# Fitting a minibinder to an acidic site on bacterial nitric oxide synthase

How does a small protein grip a surface that water already solvates well? This site on bacterial nitric oxide synthase combined many carboxylates and loops rich in serine and glycine with a few exposed nonpolar side chains. Any polar group buried there would need a new partner.

The target: MIKVLFGTESGNSEMAADDIAQYIRDNGESAQVIPMEDCDVSDLAATGFAIVITSTYGEGELPETTKPFHDALAEIRPDLSALKFAAFGLGDSTYETYGNGIDVVSGLLRNLGAQQIGDTGRHDAAKGLALSQVAVDWVSKYLPELGRRAA

The starting binder: RPEGYMDYLSEGEEYTEELALRRIAILERLLARLIAKGRPERHIARARRKLDEAKQKYAEWLRSQ

Computed backbone of the complex, before any changes:
């Protein structure tokens, strides 16, 4: 079971999460999509492997549903040394703070001991590419590693 | 600044009934979660506007079929 956690302001991160989860299922693994605001961060260490998806809002701020997840991690500081994760960010490169949301979240996860698998994936609204295609192409690069550790 | 994450989907994806209903369902769930959690009114209002826009686009699409 791979947990696909999303934080969103306008729903796009949830769209990406659903498409990523569907790709994982189509390739023989199980996936569960979970809103970040519904994730108990104390339970995150037991997950084994997660995909975290968030956009950047405003002047580099975290999306409304990402912020509670980040703040709980920063306050509780669970030991995430047993967690492996992959990170995908949504943003707009016309902003100086492009990608700040996913970078802040992934950085905090690493600070708490989690191991990041692969490169951070990024969708850039300024480039006009389909969100689904970018997200699915990204996860397909790392799915073999995801399957080895997903239990 | 544009809050148009959903607007860029049109260039790379074909608009279909399935896509439209997915967008509406996602926005309905987001709006419901923001209300349930008592989040700031400005965020609730933005989610409501995005949901209304998605519903209007779907209704217009239905009429063009």
């Amino acid at each position: 079971m791979i947990k696909v956690l999303f934080g969103t302001e306008s729903g796009n991160s949830e769209m990406a999460a659903d498409d990523i989860a569907q790709y994982i299922r189509d390739n023989g693994e199980s996936a569960q999509v979970i809103p970040m605001e519904d994730c108990d961060v104390s339970d995150l260490a037991a997950t084994g492997f997660a995909i975290v998806i968030t956009s950047t809002y405003g002047e580099g701020e975290l999306p409304e549903t990402t912020k509670p997840f980040h703040d709980a991690l920063a306050e509780i500081r669970p030991d995430l040394s047993a967690l492996k994760f992959a990170a995908f960010g949504l943003g707009d490169s016309t902003y100086e703070t492009y990608g700040n949301g996913i970078d802040v979240v992934s950085g905090l996860l690493r600070n708490l001991g989690a191991q990041q698998i692969g490169d951070t994936g990024r969708h850039d609204a300024a480039k006009g590419l389909a969100l689904s295609q970018v997200a699915v192409d990204w996860v397909s690069k790392y799915l073999p590693e995801l399957g080895r550790r997903a239990a | 600044r544009p809050e148009g994450y959903m607007d860029y989907l049109s260039e790379g994806e074909e608009y279909t009934e399935e896509l439209a209903l997915r967008r509406i369902a996602i926005l309905e769930r987001l709006l419901a979660r923001l209300i349930a959690k008592g989040r700031p009114e400005r965020h609730i209002a933005r989610a409501r506007r995005k949901l209304d826009e998605a519903k209007q686009k779907y209704a217009e699409w239905l009429r063009s079929q």

All structures were modeled, so every effect on binding was a prediction, not a measurement. Each mutant was compared with its parent sequence, the best design up to that point.

## I26N

Binder I26, on the first helix, lay against target G11, E14 and M15. If I26N were made, binding would probably be severely compromised. The mutant could not be placed reliably, perhaps because an amide was costly to bury there.

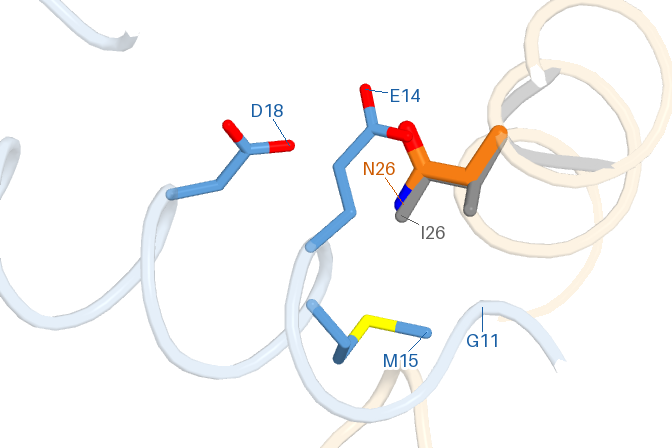
I26N overlaid on the parent pose near target G11, E14 and M15, with the old side chain gray, the new orange and the target blue. Dashes in these pictures mark polar contacts in a single prediction; the text follows the consensus of the predictions, so the two can differ.

## K37M

Binder K37 formed a salt bridge with target D38. Carrying K37M, the binder was essentially unchanged in predicted binding, and the parent stayed. Methionine rested on target E37, T65 and P68, possibly making up in packing for the lost charge pair.

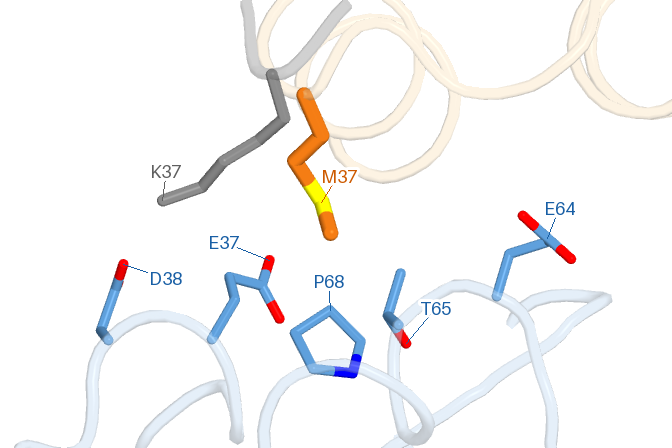
K37M beside target E37, D38, T65 and P68.

## E3D/G12L/R46T

Binder E3 touched target Y57, G12 grazed target G128 and A130, and R46 bonded to target E9 and Y57. The computed outcome of E3D/G12L/R46T was no real change, and it was not adopted. D3 hydrogen-bonded to the target's Y57 backbone and L12 met target G128, while T46 made no lasting contact. Gains and losses may have cancelled.

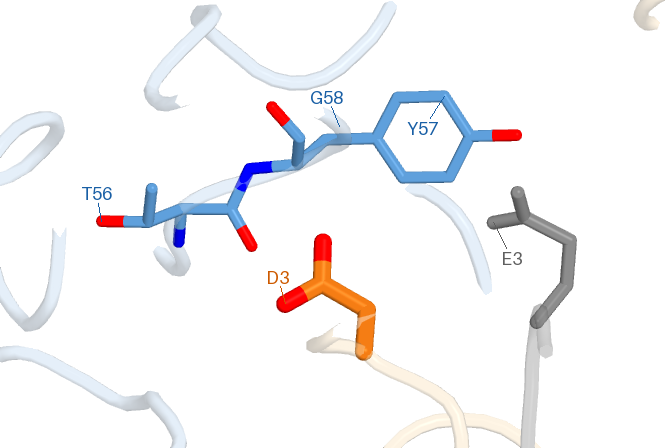
E3D near target Y57, with the parent overlaid on the new pose.

## R33W

Binder R33 lay across target F6 and P35 and paired with target E14 and E37. With R33W, binding would be expected to weaken greatly. No dependable pose emerged. An indole presumably could not match arginine's combination of a flexible stem and a charged tip.

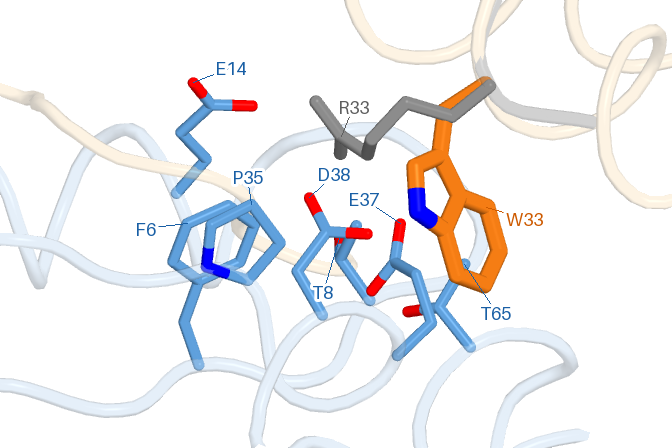
R33W overlaid on the parent pose near target F6, E14, P35 and E37.

## D7E/I26A/L34R

Binder D7 had no stable contact, I26 covered target G11, E14 and M15, and L34 touched target E64. Carrying D7E/I26A/L34R, the binder was improved in predicted binding and became the parent sequence.

The pose shifted, and E7 hydrogen-bonded to target T8, S13 and S55 and to the backbone from E9 through S13. One extra methylene plausibly let its carboxylate reach this cradle of donors. A26 still met target G11 and E14, and R34 paired with target E9. No substitution was tested alone, so the credit belonged to the set.

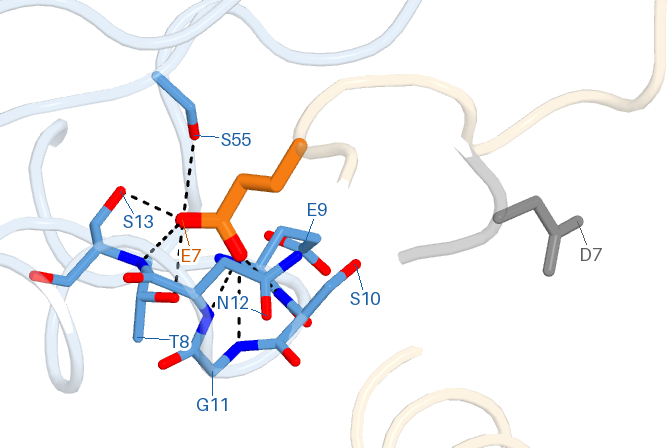
D7E near target T8 through S13 and S55, with the previous parent overlaid on the new pose.

## L27F

Binder L27 rested on target S10. The predicted outcome of L27F was a large loss. The ring touched target S10 and G11, while binder E7 and R23 each lost a hydrogen bond to that loop's backbone. Extra bulk may have disturbed the fit.

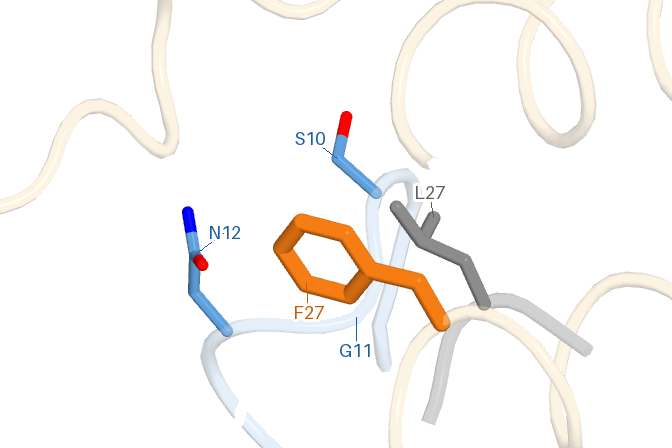
L27F beside target S10, G11 and N12.

## R1T/S10M/R22I

Binder R1 engaged target D92, T94 and Y95, the binder's S10 met target A125 and L129, and R22 held target M15 and D19. If R1T/S10M/R22I were made, predicted binding would suffer badly. No reliable complex was obtained. Removing two salt bridges and a hydroxyl offered several possible causes.

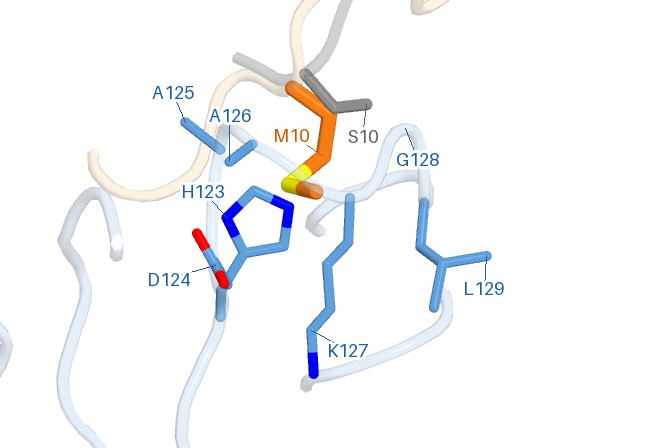
Binder S10M overlaid on the parent pose near target A125, G128 and L129.

## R33W with E7, A26 and R34 in place

In this parent, binder R33 still touched target F6 and P35 but paired only with E37. Carrying R33W, the binder was again strongly impaired in modeled binding. It had no trustworthy pose, suggesting that arginine offered more than its earlier bridge to target E14.

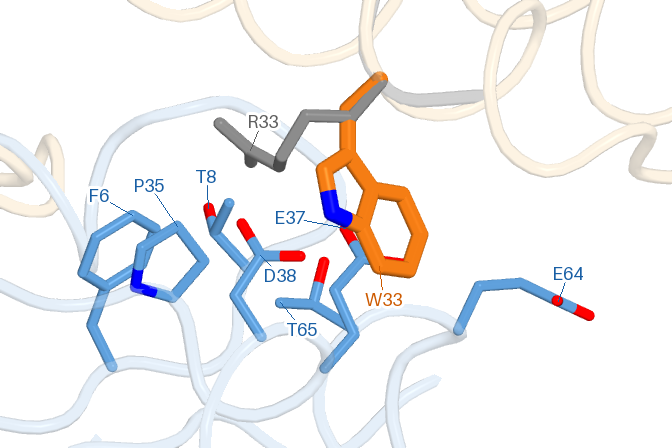
R33W overlaid on the parent pose near target F6, P35 and E37.

## R39F

Binder R39, between the helices, paired with target E37. The computed outcome of R39F was a loss. Phenylalanine settled against target E64 and T65, but packing apparently could not replace a positive charge on this acidic patch.

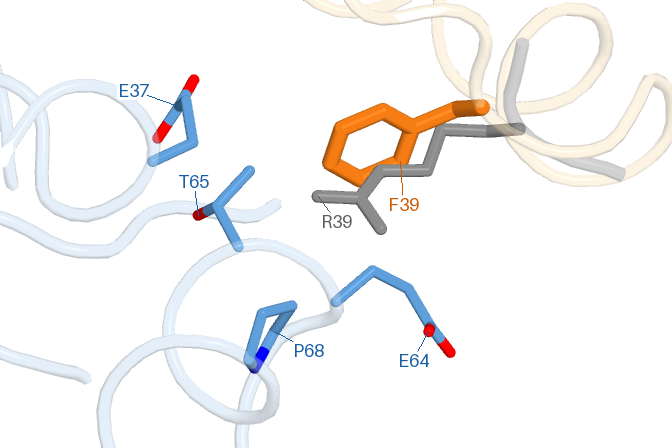
R39F beside target E37, E64 and T65.

## L27I/R29A/K37A

On the binder's first helix, L27 touched target S10, while R29 and K37 paired with target E14 and D38, respectively. If L27I/R29A/K37A were made, binding would be expected to fall sharply. No convincing placement on the target was found. Lost charge and a beta-branched side chain near the target's loop may both have contributed.

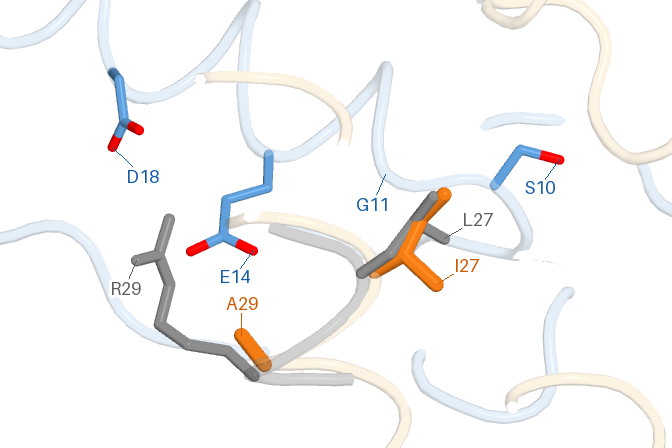
L27I and R29A overlaid on the parent pose near target S10, G11, E14 and D18.

## R23Q

Binder R23 touched target M15 and hydrogen-bonded to the target's S10 backbone. Carrying R23Q, the binder was improved in predicted binding and became the parent sequence. Glutamine kept the M15 contact and bonded to target N12, while binder E7 gained a bond to target S10. A shorter, neutral amide may have better suited this uncharged part of the site.

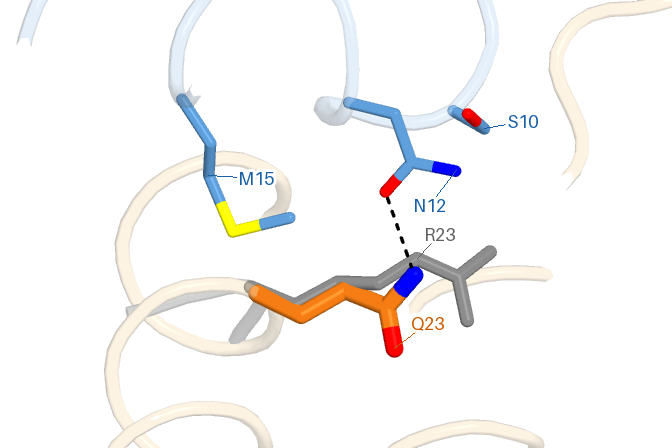
R23Q beside target S10, N12 and M15.

## L30H

Binder L30 leaned on target E9. The predicted outcome of L30H was weaker engagement. Histidine touched target T8 instead, and binder R34 traded target E9 for E37. The polar ring seemed to fit less well than leucine.

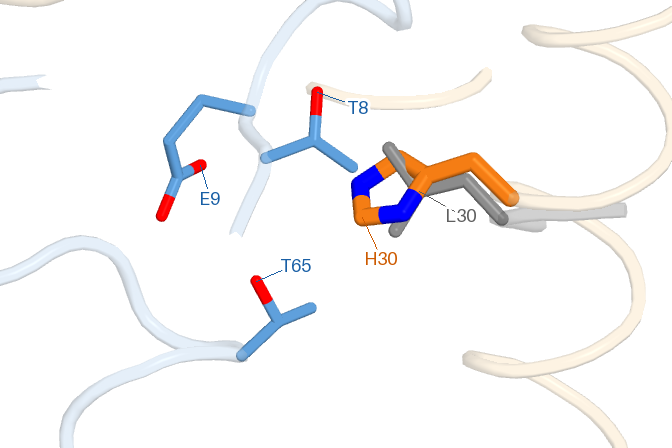
L30H beside target T8, E9 and T65.

## Y5W

Binder Y5 lay against target E9 and Y57. If Y5W were made, modeled binding would be essentially untouched, so the parent stayed. Tryptophan also reached target T56, L62 and P63, and the contacts did not explain why this brought no gain.

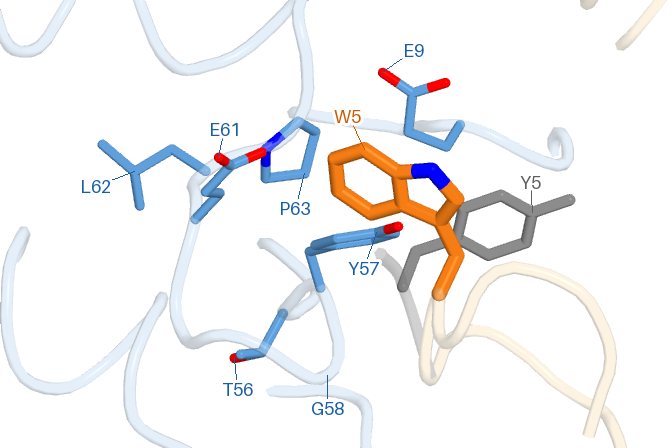
Y5W among target E9, T56, Y57, L62 and P63.

## E13V/R33N/R46H

Binder E13 met target A130 and L131, R33 held target F6, P35 and E37, and R46 bonded to target E9 and Y57. Carrying E13V/R33N/R46H, the binder was greatly impaired in computed binding. V13 hardly reached the target, N33 bonded to target D38, and H46 met target E9 and E64. Giving up a backbone hydrogen bond and two salt bridges probably outweighed these contacts.

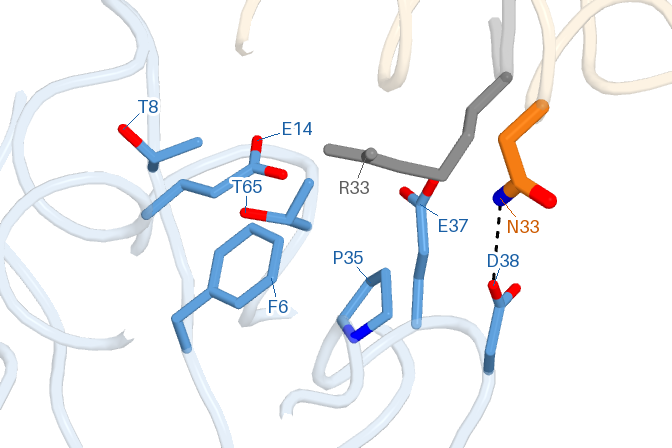
R33N near target F6, P35, E37 and D38.

## G4A

Binder G4 only brushed target T56, Y57 and G58. The modeled outcome of G4A was no appreciable change, and glycine stayed. Alanine touched target Y95 and made a backbone hydrogen bond with target G58, gains apparently too small to matter.

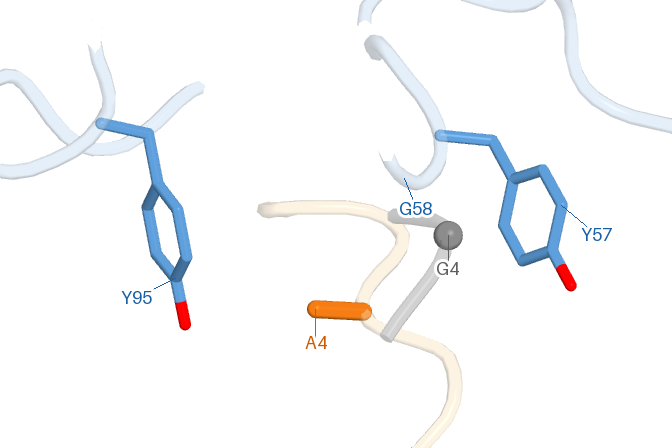
G4A beside target Y57, G58 and Y95.

## M6D/Y8Q/K55R

Binder M6 lay among target T56, G91, D92, Y95 and T97, the binder's Y8 skimmed the surface, and its K55 had no lasting contact. With M6D/Y8Q/K55R, binding was predicted to improve, and this became the parent sequence.

D6 hydrogen-bonded to target S10 and touched Y57, while binder Y5 gained target G58, L90 and G91. Q8 and R55 remained peripheral. A rearranged binder loop was a plausible cause, though no substitution was isolated.

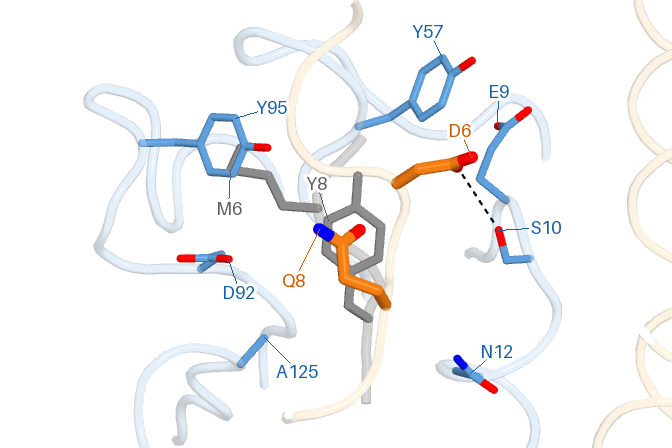
M6D and Y8Q near target S10, N12, Y57 and Y95.

## E7S/E13D/R22L

Binder E7 filled the target's T8 to S13 loop, E13 met target A130 and L131, and R22 held target M15 and D19. Carrying E7S/E13D/R22L, the binder was far weaker in predicted binding. No credible pose remained. Serine probably could not sustain glutamate's network, but the other substitutions may also have hurt.

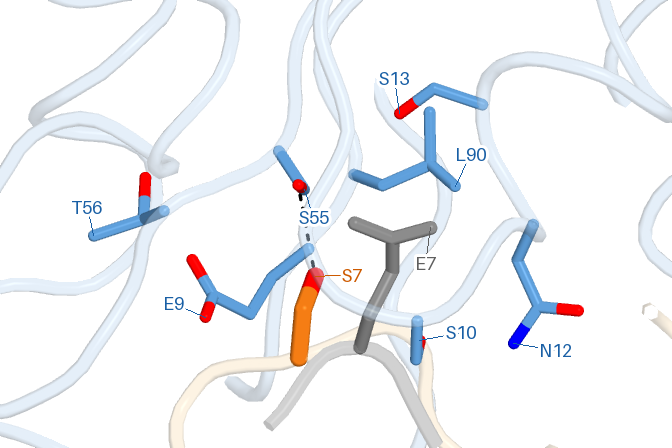
E7S overlaid on the parent pose near target S10, N12, S13 and S55.

## L9A/E13Y/R46V

Binder L9 touched target N12 and L131, E13 met target A130 and L131, and R46 bonded to target E9 and Y57. The expected outcome of L9A/E13Y/R46V was a large loss. In a shifted pose, A9 met target L90, Y13 lay on target G128 and A130, and V46 scarcely reached target E9. Binder Y5 lost target G58, L90 and G91, suggesting that its loop had been unseated.

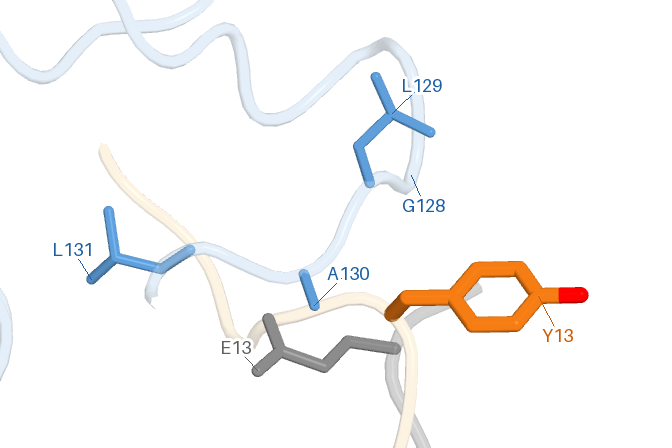
E13Y beside target G128, A130 and L131.

## M6D/D7E/Y8Q/R23Q/I26A/L34R/K55R

The best design, predicted to bind far better than the start, was: RPEGYDEQLSEGEEYTEELALRQIAALERLLARRIAKGRPERHIARARRKLDEARQKYAEWLRSQ

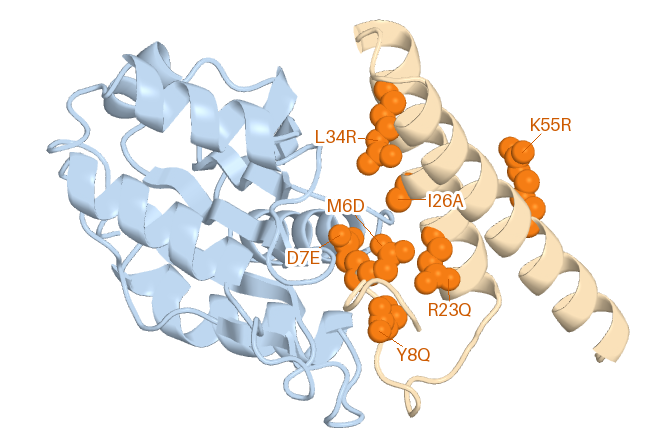
The final complex, with the target pale blue, the binder pale orange and the substituted side chains as orange spheres.

What did this target want? The predictions favored a binder loop with glutamate at 7 among the donors of target T8 to S13, supported by an aromatic at 5, leucine at 9 and the binder's hydrogen-bonding D6, S10 and E13. Along the binder's first helix, they favored glutamine at 23, a nonpolar residue at 26, where alanine sufficed, and leucines at 27 and 30.

Around that center, binder arginines 22, 29, 33, 34, 39 and 46 met the target's carboxylates. The evidence was clearest for 33 and 39, whereas the charge at 37, and in one combination at 46, was dispensable in the starting binder. The predictions argued against aromatics at 27, 33 and 39, asparagine at 26 and histidine at 30, and against assuming that more contact meant tighter binding.